Mutations in a minibinder against an Immunity protein 30 domain-containing protein

A tryptophan, set among tyrosines and a phenylalanine and bordered by acidic residues, marks the largely helical site on this bacterial Immunity protein 30 domain-containing protein. A 67-residue minibinder meets it with two helices. All structures and binding effects described here are computed, and none is measured.

Target sequence: MSKEFDIYYGEEEFKTVDGGIEDIQAVLMGEDIHAKERLLFYLDWYMDPYYNKDLSVIKEPLKELLQKIVITDNDTDIIEEAIHLLESYTDGPYAILETNKDNISKEFQHKIFYLLSDNI

Starting binder: NPSPLEDPAVRAHIARAADHLRRVKRRLGSPDGYIELYREQFREKGYSEEEVEAIIAAIIELMEALQ

Predicted starting complex, target first:
Amino acid sequence: MSKEFDIYYGEEEFKTVDGGIEDIQAVLMGEDIHAKERLLFYLDWYMDPYYNKDLSVIKEPLKELLQKIVITDNDTDIIEEAIHLLESYTDGPYAILETNKDNISKEFQHKIFYLLSDNI
Amino acid sequence: NPSPLEDPAVRAHIARAADHLRRVKRRLGSPDGYIELYREQFREKGYSEEEVEAIIAAIIELMEALQ
Repeated sequence: MSKEFDIYYGEEEFKTVDGGIEDIQAVLMGEDIHAKERLLFYLDWYMDPYYNKDLSVIKEPLKELLQKIVITDNDTDIIEEAIHLLESYTDGPYAILETNKDNISKEFQHKIFYLLSDNI
Repeated sequence: NPSPLEDPAVRAHIARAADHLRRVKRRLGSPDGYIELYREQFREKGYSEEEVEAIIAAIIELMEALQ
């Protein structure tokens, strides 16, 4: 990957998101950690309500996918970014996290407990 | 016209963008691509070039303070 591509904020990430949830899932559930990180940071911008992007088609599938990442991924930075997106841009309930609490890495169990708490 | 830096929605977004750029710099090595993306997005919102640069400067200043 060249520095020029990274400088221009990831045209490939734009194409992935434009391709919809199946393309997003293929990257985020894949094994290329760098591609996953780049896409998660792109989504941090893309999901920000300040920009009024139309998320109606992908929002609920993406919320489910982010929860699946939290319970299945082995990379702590990937898990942390997925939790950040859930905290920042989605609301509960988080049924996948609730059902799979035992699969959440011990490092993140306190953070997930807080996320699942509505008013505490 | 009041400065965009006085708009509460802009100020809240500056905080999120600065934290985003801090994490981008830490994990991906350079915030420059996302700085350009933010610049383009503020232009699309209709801010003047002077206003865009003031907002971007505020974001970068806060990113550096968070390091």

Each variant is made from the running best, initially the starting binder, and compared with it. Mutations are always in the binder.

H13L+H20L replaces two histidines in the first helix. His13 hydrogen-bonds to target Asp48 and Tyr51 and packs against Tyr50 and Tyr51, while His20 bonds to the backbone of target Phe41 and touches Asp44. The predicted effect on binding is favorable, and both mutations are kept. Leu13 rests on target Tyr50, and Leu20 on Phe41, Asp44 and Trp45. Nonpolar side chains may suit these aromatic surfaces better, though neither mutation can be credited separately.

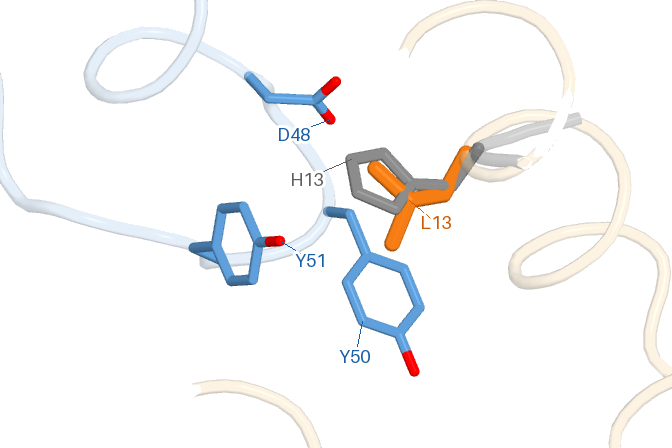
H13L beside target Asp48, Tyr50 and Tyr51, with the old side chain gray, the new one orange and target residues blue. The close-ups each come from a single predicted structure, whose polar contacts are dashed; the text goes by what most predictions agree on, which may be fewer bonds.

Q41S shortens a second-helix glutamine that lies against target Trp45 and Tyr51. Against the running best, the variant wins on predicted affinity and takes its place. Ser41 keeps those contacts and hydrogen-bonds to Tyr51, while binder Leu37 gains contact with target Tyr42. The new bond may help, as may a slight resettling of the helix.

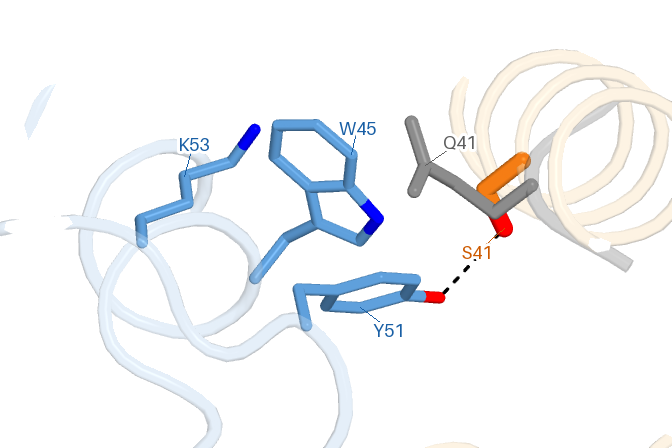
Q41S with target Trp45, Tyr51 and Lys53.

A9V+L20M alters Ala9, which touches target Tyr50, and Leu20, which contacts target Phe41, Asp44 and Trp45. Under these mutations, computed affinity holds about steady, and the running best stays. Val9 still meets Tyr50, whereas Met20 loses Trp45, and binder Ser41 loses its hydrogen bond. New packing elsewhere may offset these losses.

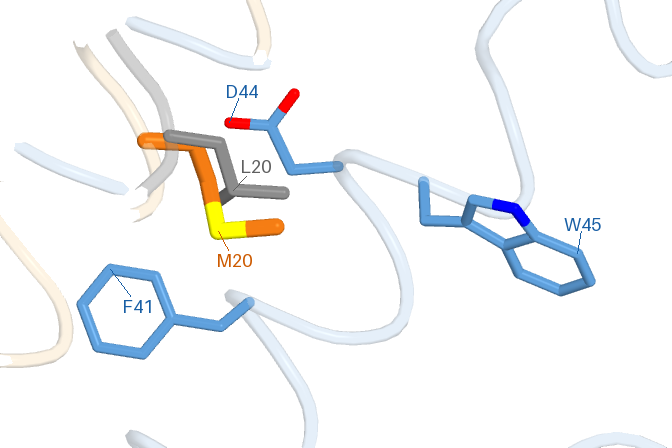
L20M with target Phe41, Asp44 and Trp45.

L20Y+K45N changes the same leucine along with Lys45, which packs against target Tyr50 and Tyr51 and hydrogen-bonds to the Tyr50 backbone. Relative to the running best, the pair greatly weakens the modelled association and is dropped. The variant cannot be placed reliably on the target. Tyrosine may crowd position 20, or asparagine may be too short and polar for position 45.

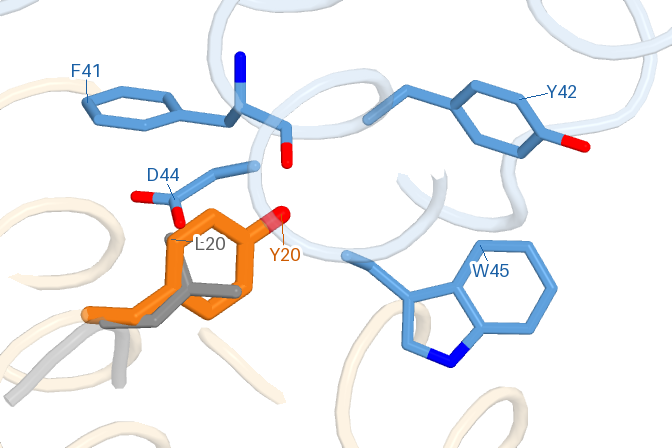
L20Y with target Phe41, Tyr42, Asp44 and Trp45.

D32L+K45Y replaces Asp32, which only grazes target Phe5 and Asp6, and again Lys45, the partner of target Tyr50 and Tyr51. If this pair goes ahead, the running best is expected to be much the better binder, so it is retained. Leu32 finds no consistent partner, and Tyr45 touches only Tyr50, without the backbone bond. A rigid ring may fit poorly here, although D32L could share the cost.

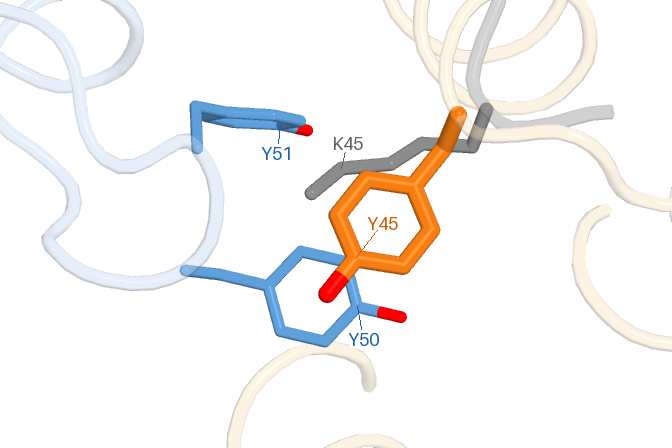
K45Y with target Tyr50 and Tyr51.

L37V trims a second-helix leucine that packs against target Tyr42 and Trp45. Carrying it, the binder is predicted to be weaker than the running best, and leucine stays. Val37 retains only Trp45, suggesting that it is too short to span both rings.

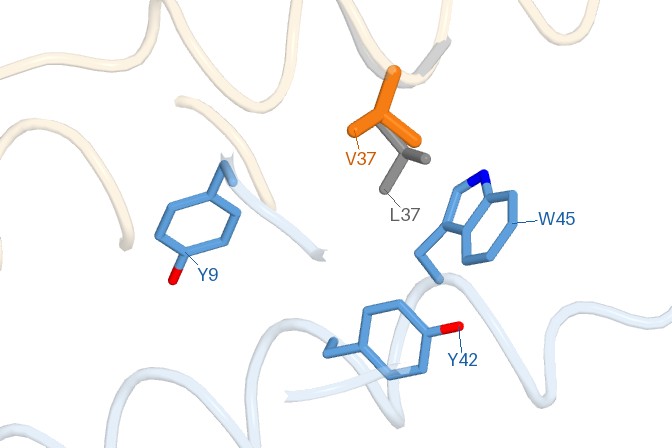
L37V with target Tyr9, Tyr42 and Trp45.

F42I removes a binder ring that rests on target Tyr50. Its computed effect on binding is roughly neutral, and it is not adopted. Ile42 merely brushes target Tyr51, while binder Leu13 gains contact with that residue. The phenylalanine's contact with Tyr50 therefore seems dispensable.

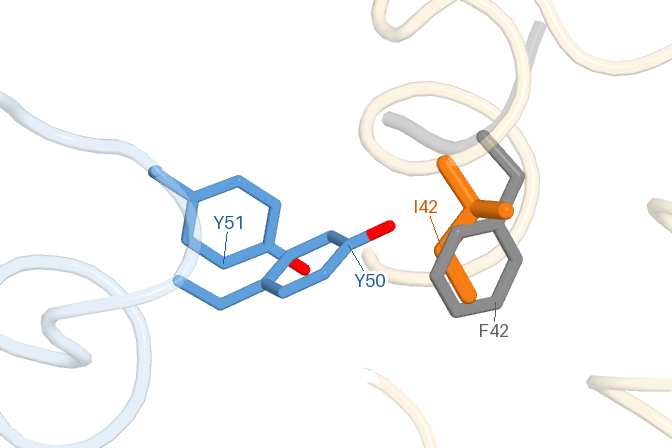
F42I with target Tyr50 and Tyr51.

R16M replaces a first-helix arginine that forms a salt bridge with target Asp48 and packs against Asp48 and Pro49. Against the running best, the variant loses heavily on predicted affinity and is set aside. Met16 touches target Tyr89 instead. Methionine offers a carboxylate neither charge nor a hydrogen-bond donor, so leaving Asp48 without this polar partner is the likely cost.

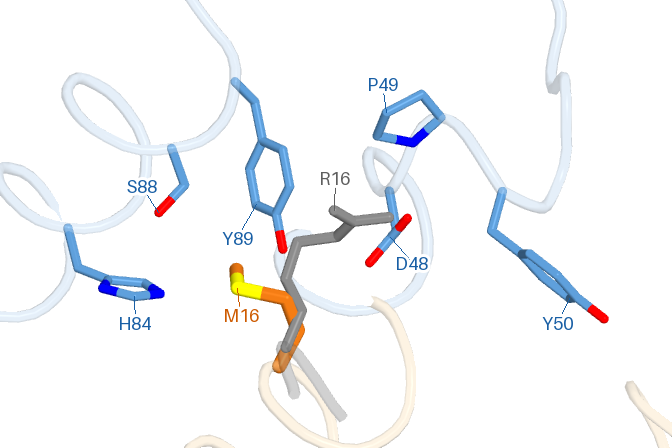
R16M with target Asp48, Pro49 and Tyr89.

R16D+R27L changes that partner of target Asp48 together with Arg27, which forms salt bridges with target Glu37 and Asp77 and packs against Phe41 and Asp77. Under this pair, modelled affinity goes down sharply, and both arginines stay. Asp16 puts negative charge near Asp48, and Leu27 keeps the packing without the salt bridges. Both plausibly suit an acidic surface poorly, but their shares are unresolved.

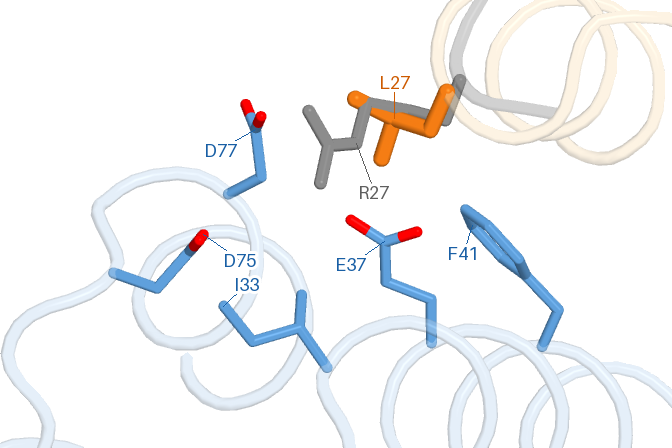
R27L with target Glu37, Phe41, Asp75 and Asp77.

Y34M+Y47M replaces two binder tyrosines. Tyr34, in the second helix, packs against target Tyr9 and Phe41 and bonds to the Arg38 backbone, while Tyr47, in a loop, hydrogen-bonds to target Tyr50. Relative to the running best, the pair strengthens the predicted association and is carried forward. Met34 gives up the backbone bond but contacts target Trp45 as well as Tyr9 and Phe41, whereas Met47 hardly reaches Tyr50. A flexible side chain at position 34 may fit better among the rings.

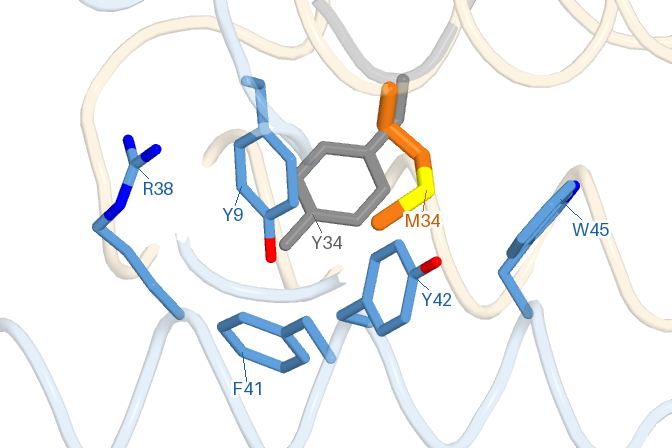
Y34M with target Tyr9, Arg38, Phe41, Tyr42 and Trp45.

M47Y reverts the loop methionine, which only skims target Tyr50. If it goes ahead, the running best is expected to be about matched as a binder, so Met47 remains. Tyr47 recovers its hydrogen bond, while binder Phe42 loses contact with Tyr50. This points to Y34M as the main source of the preceding gain.

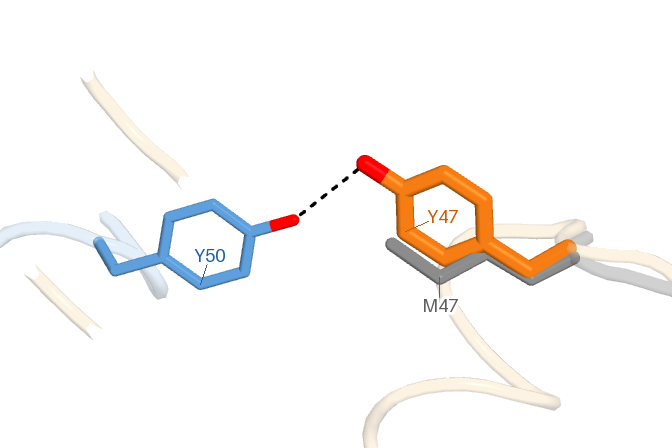
M47Y with target Tyr50.

L28V+S41M alters Leu28, which packs against target Arg38 and Phe41 from the first helix, and Ser41, which touches and hydrogen-bonds to target Tyr51. Carrying both, the binder is predicted to be little different from the running best, which stays. Val28 meets target Phe5 instead, and Met41 packs against Trp45 and Tyr51. Binder Glu44 now bonds to target Tyr51 and forms a salt bridge with Lys53, perhaps compensating for the lost contacts.

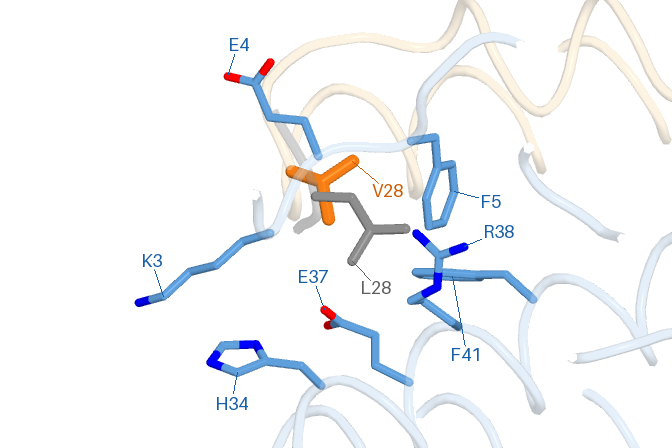
L28V with target Phe5, Glu37, Arg38 and Phe41.

L13F+R23E changes Leu13, which rests on target Tyr50, and first-helix Arg23, which forms salt bridges with target Asp44 and Glu81, hydrogen-bonds to His84 and packs against Phe41 and His84. The predicted effect on binding is strongly detrimental, and the pair is rejected. No dependable binding geometry emerges. Repulsion between glutamate and the target's carboxylates is a plausible cause, but the bulk of Phe13 may contribute.

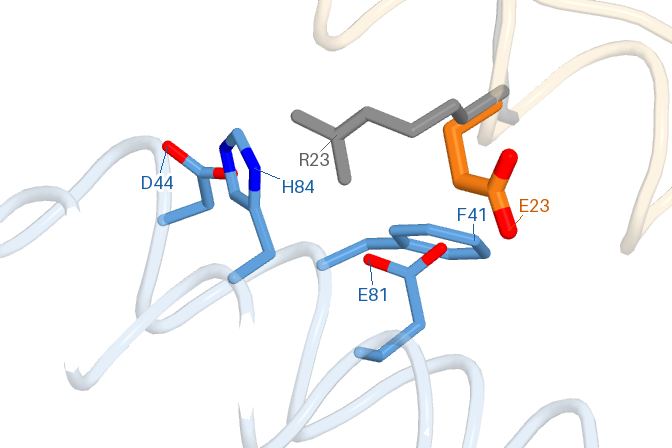
R23E laid onto the earlier design's pose, with target Phe41, Asp44, Glu81 and His84.

L28I+F42G replaces Leu28, against target Arg38 and Phe41, and Phe42, against target Tyr50. The variant loses by a wide margin to the running best on computed affinity and is discarded. Its position on the target is uncertain. Since isoleucine is tolerated at position 42, glycine may act by destabilizing the binder's helix, though L28I cannot be excluded.

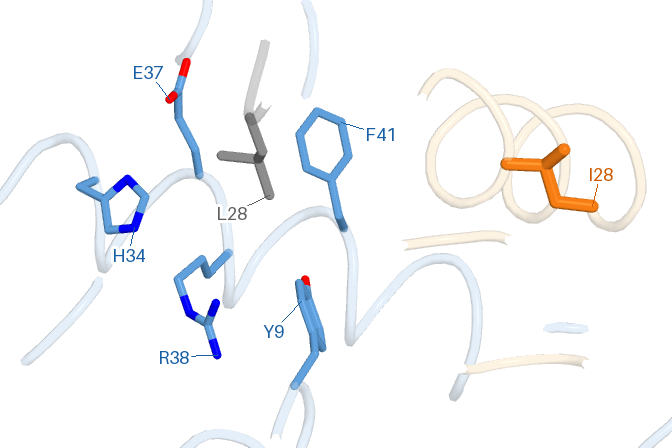
L28I laid onto the earlier design's pose, with target Glu37, Arg38 and Phe41.

L37F+K45D alters Leu37, now touching target Tyr9, Tyr42 and Trp45, and Lys45, which lies along target Tyr50 and Tyr51. Under these mutations, predicted affinity falls steeply, and neither is kept. The model yields no trustworthy complex. A short, negative aspartate seems a poor match for the tyrosines and the Tyr50 backbone carbonyl, while the role of Phe37 is unknown.

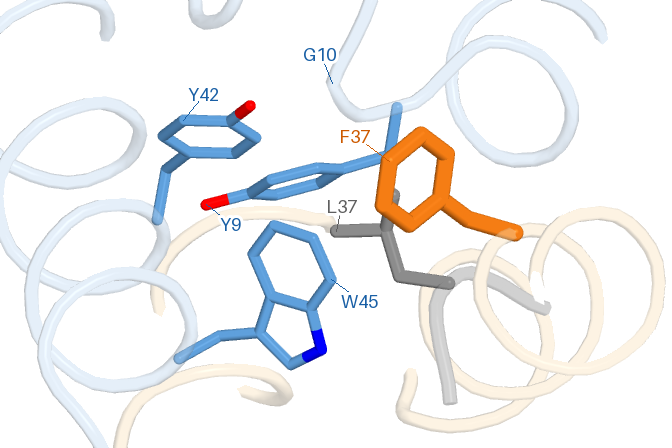
L37F laid onto the earlier design's pose, with target Tyr9, Tyr42 and Trp45.

R16H+L37W replaces the arginine paired with target Asp48 and the leucine among target Tyr9, Tyr42 and Trp45. Relative to the running best, the modelled association is essentially unaltered, and the pair is not adopted. His16 hydrogen-bonds to target Asp44, Asp48 and Tyr89, and Trp37 packs against Gly10, Tyr42 and Trp45. Histidine apparently supplies the polar partnership that methionine cannot, and position 37 seems able to hold a large ring.

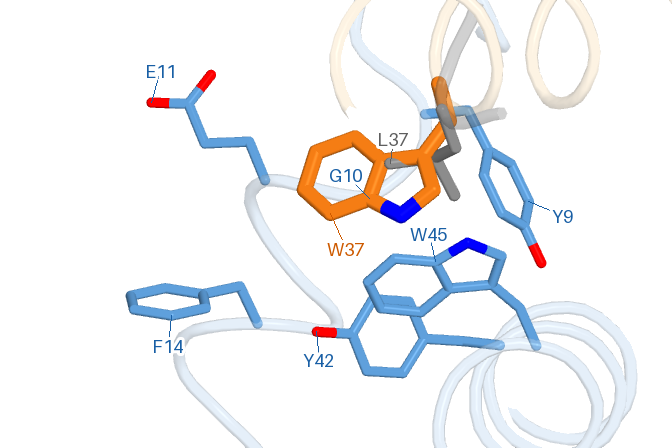
L37W with target Tyr9, Gly10, Tyr42 and Trp45.

F42L+K45L substitutes leucine for Phe42, which touches target Tyr50, and for Lys45, which bonds to that residue's backbone and packs against both it and Tyr51. If the pair goes ahead, the running best is expected to be roughly equalled, so it stands. Leu42 scarcely meets Tyr50, but Leu45 keeps contact with both tyrosines. Aliphatic packing may thus matter more at position 45 than the charge or the hydrogen bond.

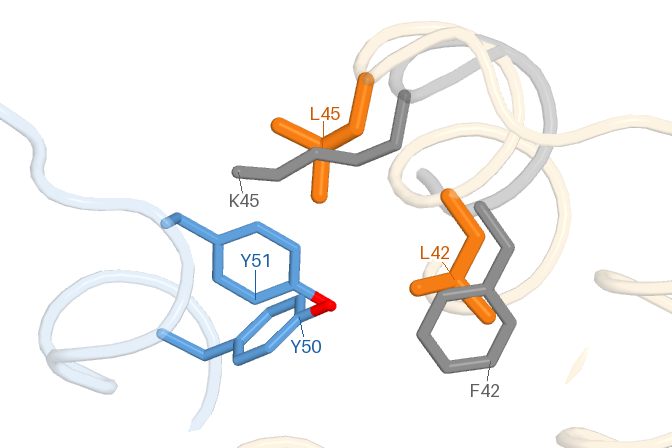
K45L and F42L with target Tyr50 and Tyr51.

V24L enlarges a first-helix valine that packs against target Phe41. Carrying it, the binder is predicted to be about as strong as the running best, and valine stays. Leu24 meets the same ring and finds no further partner, which may explain the tie.

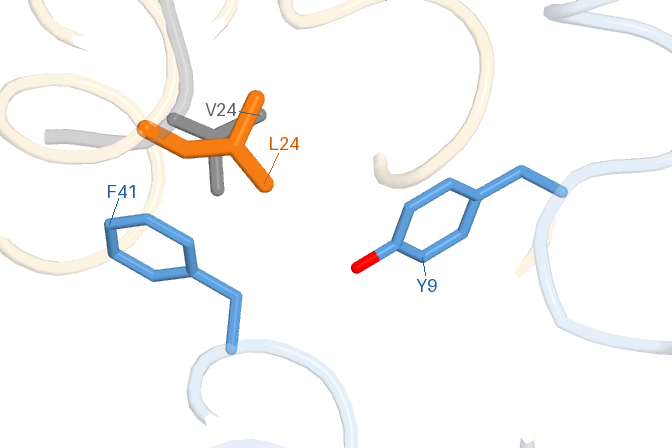
V24L with target Tyr9 and Phe41.

K45W replaces the lysine lying along target Tyr50 and Tyr51. Its computed effect on binding is severely detrimental, and it is not kept. The new tryptophan makes no lasting target contact, and binder Ala9 and Val10 lose Tyr50 as well. The bulky ring probably disturbs the fit around that tyrosine, consistent with the variant containing K45Y.

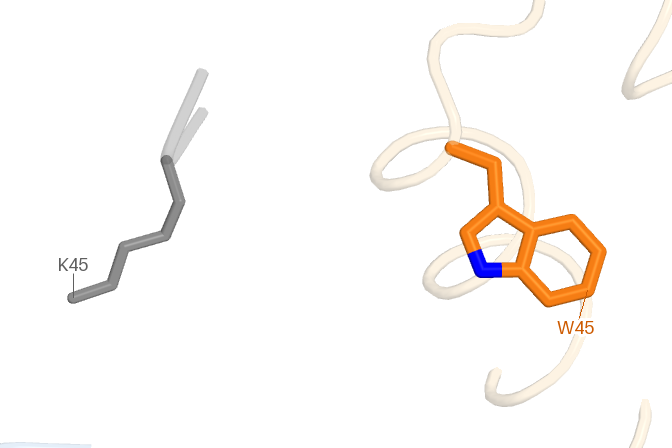
K45W with the old binder laid onto the new pose, where no target residue is close enough to be drawn.

The best design overall carries H13L+H20L+Y34M+Q41S+Y47M. It is predicted to bind far better than the starting binder, and its interface is modelled with confidence.

Final binder: NPSPLEDPAVRALIARAADLLRRVKRRLGSPDGMIELYRESFREKGMSEEEVEAIIAAIIELMEALQ

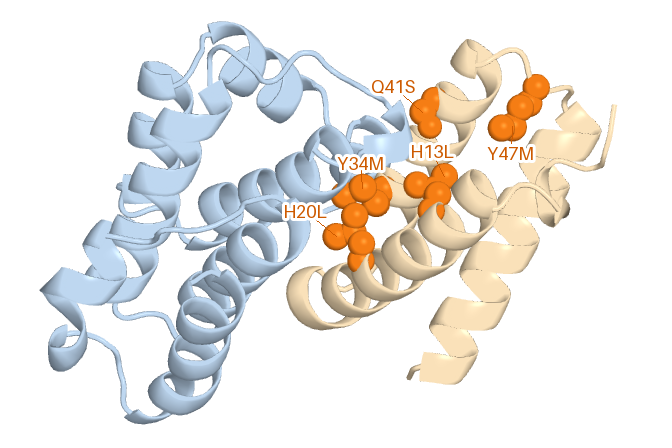
The whole final complex, with the target pale blue, the binder pale orange and side chains that differ from the start as orange spheres.

The predictions favor a binder that covers the target's aromatic center with nonpolar side chains. Leucine at binder position 20, methionine at 34 and a side chain longer than valine at 37 together cover target Tyr9, Phe41, Tyr42 and Trp45. Around target Tyr50 and Tyr51, they favor leucine at binder position 13, serine over glutamine at 41, and lysine or possibly leucine at 45. Binder positions 24, 42 and 47 accept the nonpolar alternatives tried, glycine at 42 aside.

At the acidic border, the predictions favor a hydrogen-bond donor at binder position 16, arginine or possibly histidine, facing target Asp48. They also support keeping binder Arg23 toward target Asp44 and Glu81, and binder Arg27 toward target Glu37 and Asp77, although neither is tested alone. The clearest mutations to avoid are R16M, L37V and K45W. On evidence from paired mutations only, the predictions also disfavor acids at binder positions 16, 23 and 45, tyrosine at 20 or 45, asparagine at 45 and glycine at 42.